Client: The target is CheW from Salipiger, the positive regulator of CheA activity: MTTDSARMHDTRPHLMFEVADNVVAVSINHVKDVLFEARVTKVPLASKEVYGVLNLRGRIVTAISSRAILKMAPRDPGDDFTAIVVEYHGEDYAVIVDKVIETVDLPDIEREETPRTMDPHWRRMLSGIYKIEDRLLPILDLDQMFSFLDDGIIQVS

The starting design is a 66-residue minibinder: PRREFERKGFKFIIDYDIDTGEAVLEVRDKNNKQGMLHHFDFDPKESLEDIDERVINLILRLMGLI

Structure prediction before any mutation:
């Protein structure tokens, strides 16, 4: 019996959601809120990763397109969406997704590294995967998702 | 009060309603065509100059102009 064995049974909550036809998840540690009804205003000249801005409790919050970050086709304008509010480097952002599914507790011991055969962009955006029955659940790395802010596309104050 | 600014060739118009704590941001291009209209809430006790600066700079950064 070792302390490593005891730690291998730890579970961590994740938020499952859809981006286009993909079911993915993110660790809930930085998720501050889920907005099922959000009014987003488009910003002229903004890069494709910027979905727009929204009002959240008296603040203007930048809305980020998860589809654009994952290089998926843009959403149809009439389709419903959900916003996942996260904190990145002291700022709140609304990550626009197609649908929030549920919270799931996932055991640390069952997390696997991303396959080398996976698309390189996706592989970079993940912190790992889980195999649930006969399906893969990719786990998104929030730092990688927001890395476009650090590459000079959008400066954060 | 209605406040107007010109930055980077765009006109920023922010109309504050002190009584309700609601504001409307409008951004117009050089041809006076509306590019954006956004409603937001603000704290009426905060300096309007501070709110102006914060909002305009956010939008300019998202537009890639600063």
């Amino acid at each position: 019996m070792t302390t490593d064995s005891a730690r291998m049974h730890d579970t961590r909550p994740h938020l499952m959601f859809e981006v286009a036809d993909n079911v993915v998840a993110v660790s809930i540690n930085h998720v501050k809120d889920v907005l099922f009804e959000a009014r987003v205003t488009k910003v002229p000249l903004a890069s494709k990763e910027v979905y727009g801005v929204l009002n959240l409790r008296g603040r203007i919050v930048t809305a980020i397109s998860s589809r654009a970050i994952l290089k998926m086709a843009p959403r149809d304008p009439g389709d419903d969406f959900t916003a996942i509010v996260v904190e990145y480097h002291g700022e709140d952002y609304a990550v626009i997704v197609d649908k929030v599914i549920e919270t799931v507790d996932l055991p640390d011991i069952e997390r696997e590294e991303t396959p080398r055969t996976m698309d390189p962009h996706w592989r970079r955006m993940l912190s790992g995967i889980y195999k649930i029955e006969d399906r893969l659940l990719p786990i998104l790395d929030l730092d990688q998702m927001f890395s476009f802010l650090d590459d000079g596309i959008i400066q954060v104050s | 009060p209605r406040r107007e600014f010109e930055r980077k060739g765009f006109k920023f118009i922010i109309d504050y309603d002190i009584d309700t704590g609601e504001a409307v941001l409008e951004v117009r291009d050089k041809n006076n065509k509306q590019g954006m209209l956004h409603h937001f809430d603000f704290d009426p006790k905060e300096s309007l100059e501070d709110i102006d600066e914060r909002v305009i700079n956010l939008i300019l950064r998202l537009m890639g102009l600063i």

Where do they meet?

Consultant: The binder's fourth strand and its helix cover a largely nonpolar patch that includes target Val43, Pro44, Leu45, Val53 and Ile60, with target Thr41 and Asn55 offering hydrogen bonds. All the structures and binding outcomes here are computed, and none is measured in an experiment.

Client: I'll compare each binder mutant with the parent, the best design so far. What about Met36→Ile? This strand methionine rests against target Thr41, Val43 and Pro44.

Consultant: Predicted affinity falls sharply, and no reliable bound arrangement emerges. Isoleucine is also nonpolar, so its shorter, branched shape may be the problem.

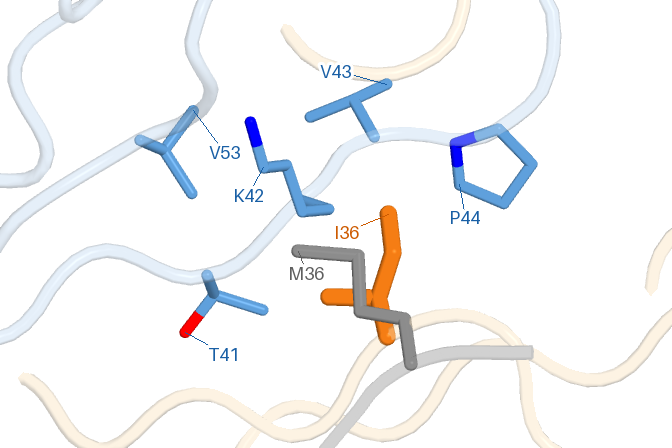
Met36→Ile beside target Thr41, Val43 and Pro44, with the old side chain gray, the new one orange and target residues blue. In every panel, a dashed line is a polar contact in that particular model; only those that persist from model to model count as bonds in the text.

Client: And Leu37→Ile + Leu58→Ala? Leu37 grazes target Thr41, while Leu58, on the helix, leans on target Ile60.

Consultant: The modelled interaction gets weaker. Binder Ile37 stays peripheral, and Ala58 meets target Val156 instead of Ile60. Binder Leu65 picks up target Leu45, but Leu62 loses target Thr62. Uncovering Ile60 plausibly contributes, though neither mutation is isolated.

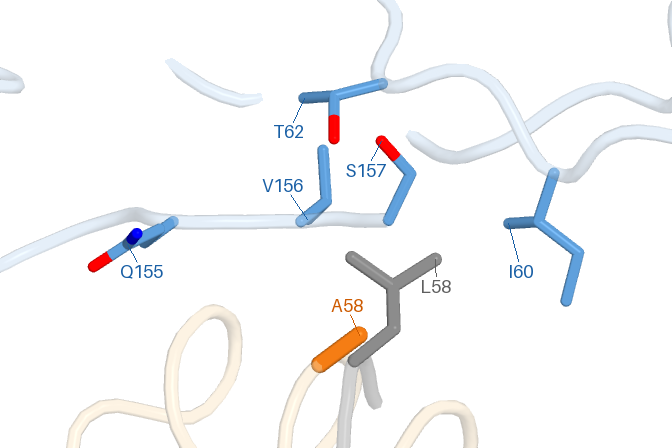
Leu58→Ala with target Ile60, Thr62 and Val156.

Client: Binder Phe10, on the second strand, touches target Leu45, and helix residue Arg61 hydrogen-bonds to target Ser157. What does Phe10→Tyr + Arg61→Val do?

Consultant: It is expected to hurt badly. The binder's placement becomes uncertain, so contacts cannot tell us whether the added hydroxyl or the missing arginine matters more.

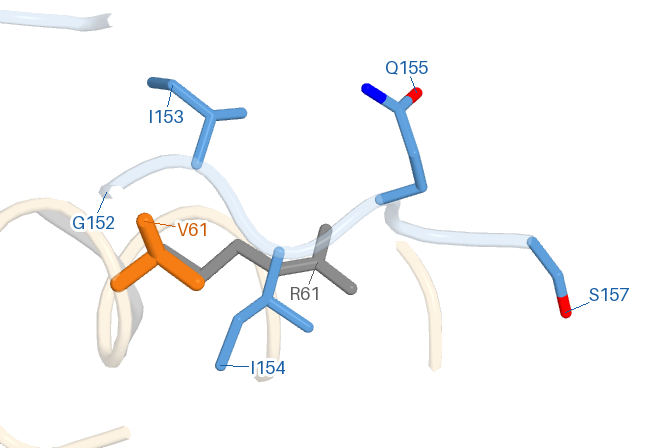
Arg61→Val near target Ile154, Gln155 and Ser157.

Client: How about Met36→Ser + Phe40→Leu + Arg61→Lys? Besides the methionine's patch and the arginine's bond, this involves strand residue Phe40, which lies against target Asn55 and Ile60.

Consultant: The modelled interface deteriorates severely, leaving no dependable complex. All three side chains shrink, so lost packing is a reasonable guess.

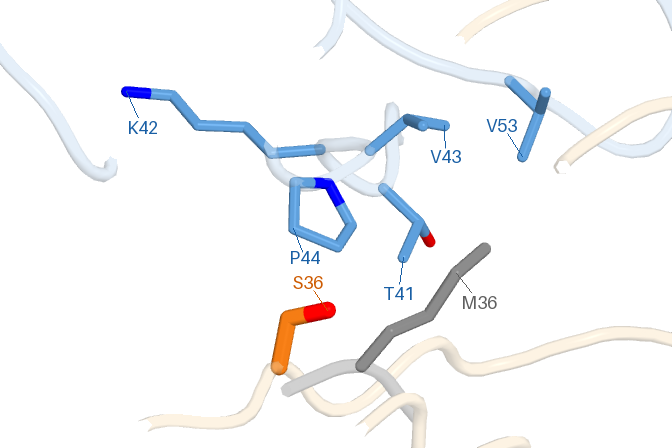
Met36→Ser facing target Thr41, Val43 and Pro44.

Client: Consider His38→Tyr + Leu58→Pro + Met63→Tyr. Strand residue His38 hydrogen-bonds to target Thr41 and contacts Val53, Leu54 and Ile60. On the helix, Leu58 meets target Ile60, and Met63 covers target Pro44 and Leu45.

Consultant: There is a large drop in predicted affinity, with no trustworthy docking. Proline may disrupt the helix, although either tyrosine could also crowd the interface.

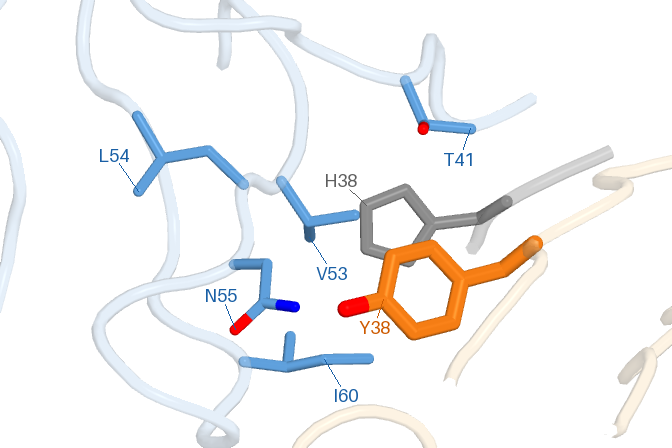
His38→Tyr among target Thr41, Val53, Leu54 and Ile60.

Client: What of Phe10→Ile + Leu62→Trp + Met63→Phe? Phe10 and Met63 share target Leu45, and helix residue Leu62 nestles among target Val43, Val50, Thr62 and Ile154.

Consultant: Together they are expected to reduce affinity greatly. No clear binding mode remains. Two neighbouring aromatics may be too bulky there, but the mutation at position 10 could contribute too.

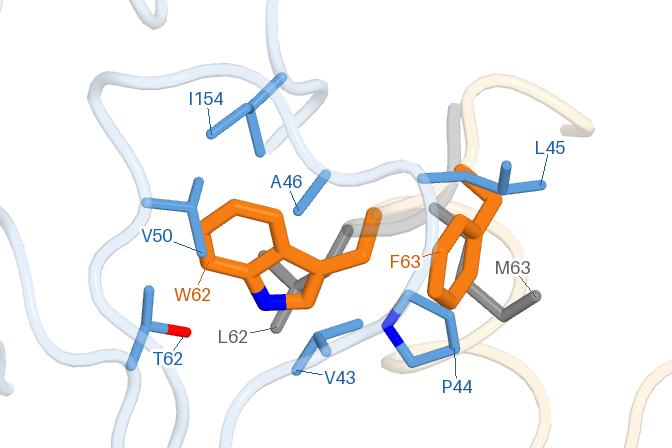
Leu62→Trp + Met63→Phe overlaid on the parent's pose, with target Val43, Pro44, Leu45 and Val50.

Client: And Met36→Arg alone, at the contact with target Thr41, Val43 and Pro44?

Consultant: The modelled interaction gets much weaker, and its geometry is unresolved. Arginine has length and flexibility, but its charge probably suits this mostly nonpolar spot poorly.

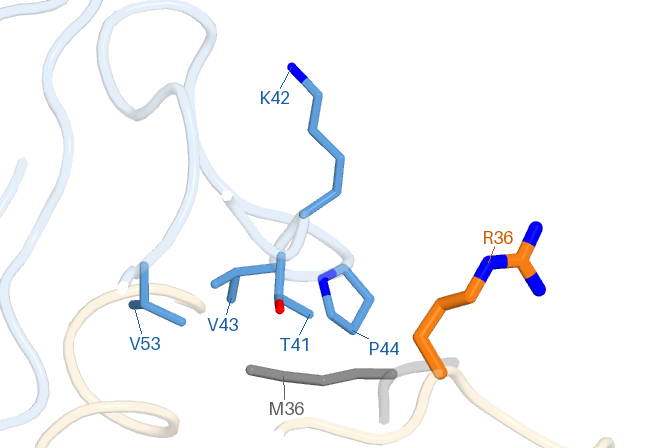
Met36→Arg overlaid on the parent's pose, beside target Thr41, Val43 and Pro44.

Client: On the helix, Val55 touches target Ile60 and Arg61 bonds to target Ser157. How does Val55→Ile + Arg61→Ser fare?

Consultant: Predicted affinity falls. Binder Ile55 keeps the Ile60 contact, Ser61 hydrogen-bonds to the backbone of target Gln155, and Leu62 loses target Ile154. The target's tail may be held less snugly.

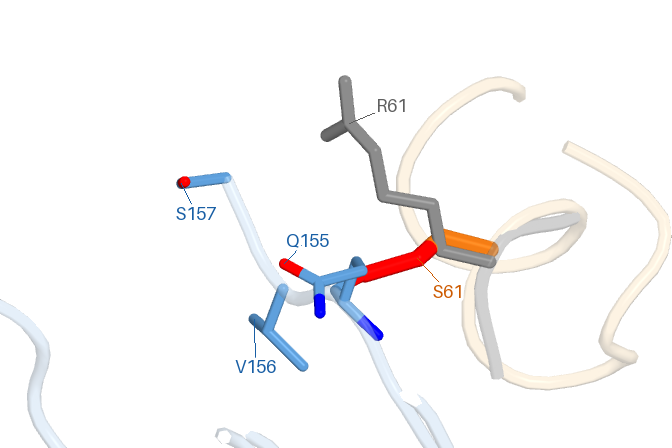
Arg61→Ser with target Gln155, Val156 and Ser157.

Client: What about Met36→Gln, offering a similarly sized side chain to target Thr41, Val43 and Pro44?

Consultant: That is expected to hurt greatly, and the binder finds no convincing placement. Taken with isoleucine, serine and arginine, it suggests that this position needs both methionine's reach and its nonpolar character.

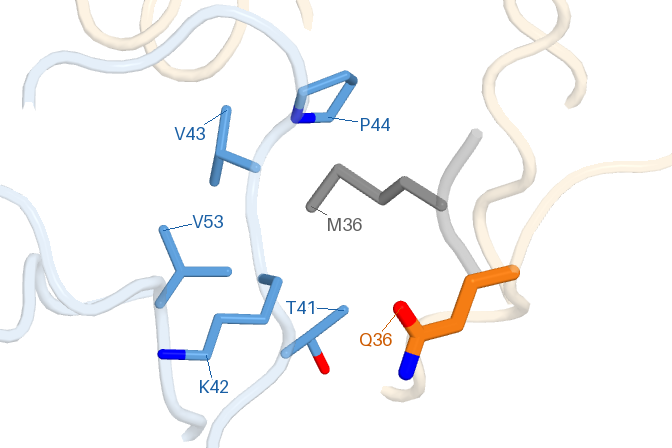
Met36→Gln overlaid on the parent's pose, against target Thr41, Val43 and Pro44.

Client: Take His38→Lys + Ile59→Met + Arg61→Lys. His38 and Arg61 bond to target Thr41 and Ser157 respectively, while helix residue Ile59 only skims target Val43 and Val53.

Consultant: Predicted affinity drops steeply, with no reliable complex to inspect. Burying a lysine charge at position 38 could be costly, but the three effects are entangled.

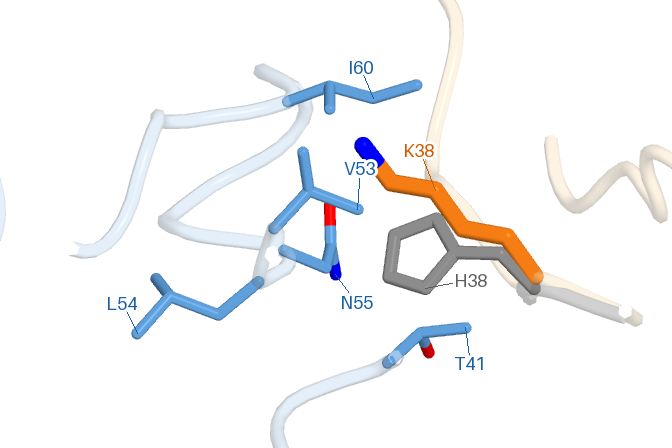
His38→Lys overlaid on the parent's pose, among target Thr41, Val53 and Ile60.

Client: What happens with Phe40→His, where the ring lies on target Asn55 and Ile60?

Consultant: The modelled interface deteriorates. His40 keeps both contacts and binder Gln34 gains target Leu45, but binder Arg54 now sits near target Arg59. Repulsion between those positive charges might contribute.

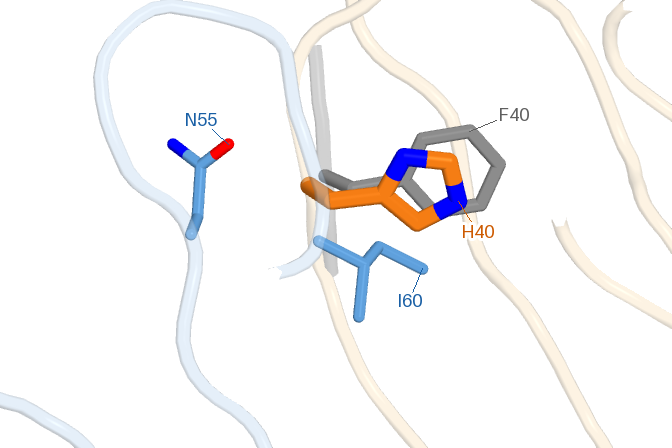
Phe40→His against target Asn55 and Ile60.

Client: And Asp41→Glu + Val55→Ile + Leu62→Arg? Strand residue Asp41 bonds to target Asn55 through backbone and side chain, Val55 meets target Ile60, and Leu62 sits by target Val43 and Val50.

Consultant: This mutant's modelled interaction is far weaker, without a credible bound structure. I suspect the charge in leucine's nonpolar niche, though the longer acid could also disturb the hydrogen bonds.

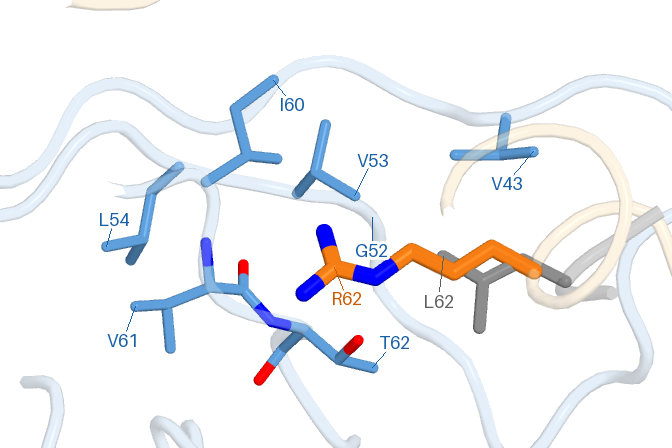
Leu62→Arg overlaid on the parent's pose, near target Val43, Val53 and Thr62.

Client: Suppose the only mutation is Leu62→Thr, replacing the leucine that touches target Val43, Val50, Thr62 and Ile154.

Consultant: It is expected to reduce affinity. The new threonine keeps target Val43 and hydrogen-bonds to the target's own Thr62, while binder Ile59 gains target Val53. Apparently that does not repay the lost packing against target Val50 and Ile154.

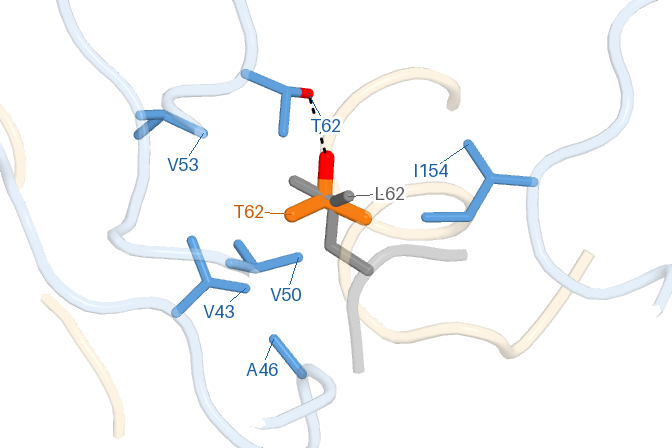
Binder Leu62→Thr among target Val43, Val50, Thr62 and Ile154.

Client: How does Met63→Phe do by itself, over target Pro44 and Leu45?

Consultant: The modelled interface deteriorates drastically, and no binding position can be trusted. A rigid ring probably cannot follow this surface as flexible methionine does.

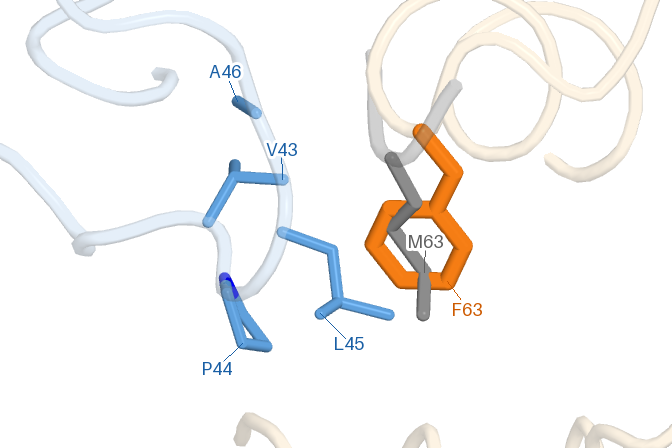
Met63→Phe beside target Pro44 and Leu45.

Client: Binder Gly35, on the fourth strand, hardly reaches target Lys42 and Pro44. What about Gly35→Leu?

Consultant: Predicted affinity rises, and this mutant becomes the parent. Leu35 settles against target Pro44, likely burying surface that glycine leaves open. Replacing glycine may also steady the strand.

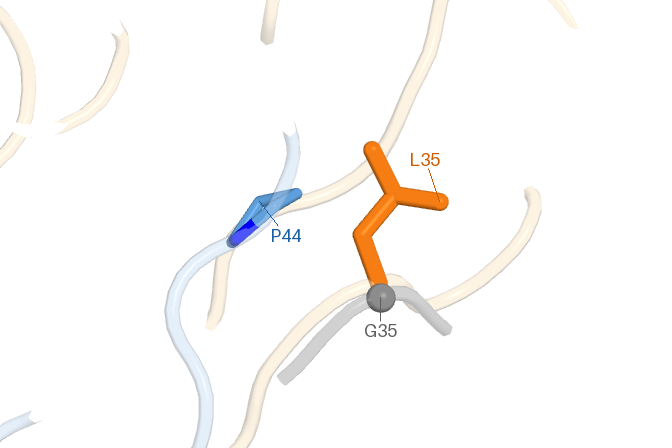
Gly35→Leu next to target Pro44.

Client: On that parent, what does Phe40→Asn + Phe42→Gln do? Phe40 contacts target Asn55 and Ile60, and loop residue Phe42 just brushes target Gly58.

Consultant: The modelled interaction gets stronger, so both mutations carry forward. Asn40 keeps both contacts and adds hydrogen bonds to target Asn55 and the Gly58 backbone, although binder Asp41 loses its backbone bond to Asn55. Gln42 remains marginal. The new bonds may explain the gain, but neither mutation appears alone.

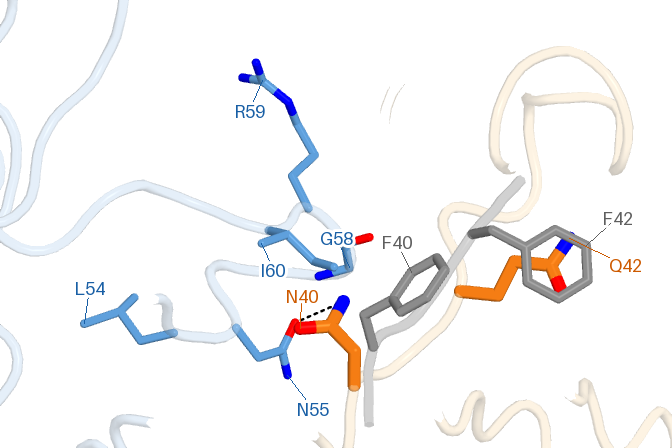
Phe40→Asn + Phe42→Gln near target Asn55, Gly58 and Ile60.

Client: And Ile18→Leu, in a binder loop with no lasting target contact?

Consultant: Predicted affinity is essentially unchanged, and the parent keeps Ile18. Leucine makes no persistent contact either, which probably explains the indifference.

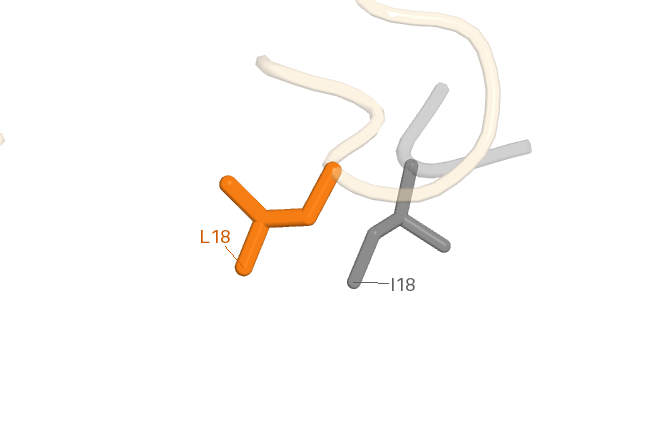
Ile18→Leu, with no target residue close enough to show.

Client: What about Leu37→Glu + His38→Phe + Asn40→Phe? Leu37 grazes target Thr41, His38 bonds to it and touches target Val53, Leu54 and Ile60, and Asn40 bonds to target Asn55 and Gly58.

Consultant: The combination is expected to enhance affinity, and it becomes the parent. Phe38 gives up the hydrogen bond but keeps histidine's packing partners and adds target Asn55. Phe40 rests on target Asn55 and Ile60 without asparagine's bonds, and Glu37 stays peripheral. Binder Ile59 gains target Val43, while Val55 loses target Ile60. Broader nonpolar packing may outweigh the lost bonds, though no single mutation can take the credit.

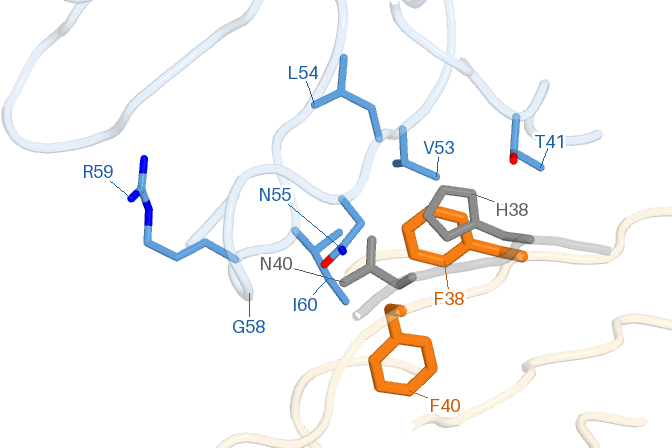
His38→Phe + Asn40→Phe with target Thr41, Val53, Asn55 and Ile60.

Client: How does Arg54→Lys + Leu58→Ala + Leu62→Phe compare? Along the helix, Arg54 skims target Ile60, Leu58 presses on it, and Leu62 contacts target Val43, Val50 and Thr62.

Consultant: Predicted affinity falls a long way. Lys54 and Ala58 make no sustained contact, and binder Phe40 loses target Asn55. Phe62 keeps target Val43 and Thr62 but trades Val50 for Val53 and Val156. Removing bulk at one helical turn and adding it at the next may unsettle the fit.

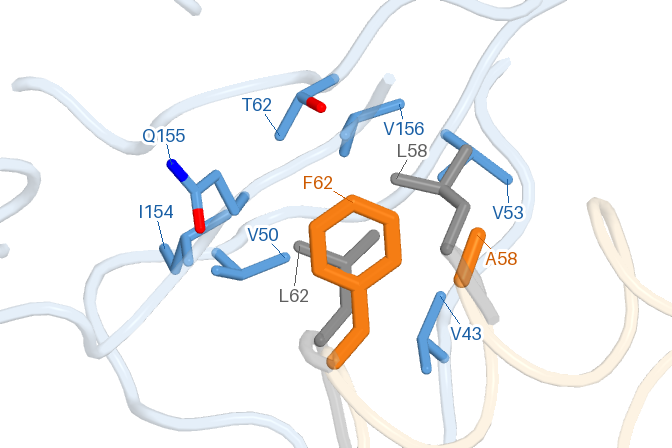
Leu62→Phe + Leu58→Ala near target Val43, Val50, Val53, Thr62 and Val156.

Client: Which design comes out best overall?

Consultant: The one carrying Gly35→Leu + Leu37→Glu + His38→Phe + Phe42→Gln, with Phe40 restored. Its predicted binding is far better than the starting design's, and its interface is modelled with confidence: PRREFERKGFKFIIDYDIDTGEAVLEVRDKNNKQLMEFHFDQDPKESLEDIDERVINLILRLMGLI

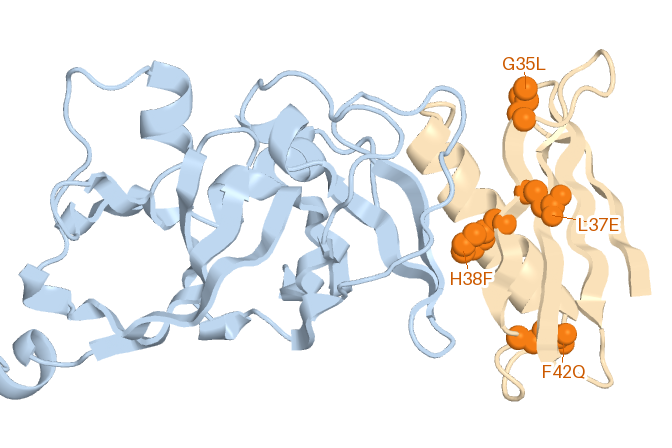
The final complex, with the target pale blue, the binder pale orange and side chains that differ from the start as orange spheres.

Client: So what does this target want from a binder?

Consultant: The predictions favor closely fitted nonpolar side chains. On the binder's strand, that means Leu35 against target Pro44, flexible Met36 over target Thr41, Val43 and Pro44, and a ring at 38 against target Val53 and Ile60, with phenylalanine in the best combination. Position 40 can take phenylalanine or, alongside Gln42, a hydrogen-bonding asparagine, whereas histidine fares worse.

On the helix, they favor leucine at 58 against target Ile60, leucine at 62 against target Val43 and Val50, and methionine at 63, which shares target Leu45 with binder Phe10. Binder Asp41 and Arg61 add hydrogen bonds to target Asn55 and the Gln155 backbone, though their individual worth is unclear.

The predictions argue against branched or polar replacements for Met36, threonine at 62 and phenylalanine at 63. With less certainty, because those mutations come in groups, they also discourage trimming Leu58, putting proline in the helix, placing positive charge at 38 or 62, and fitting an aromatic ring at 62.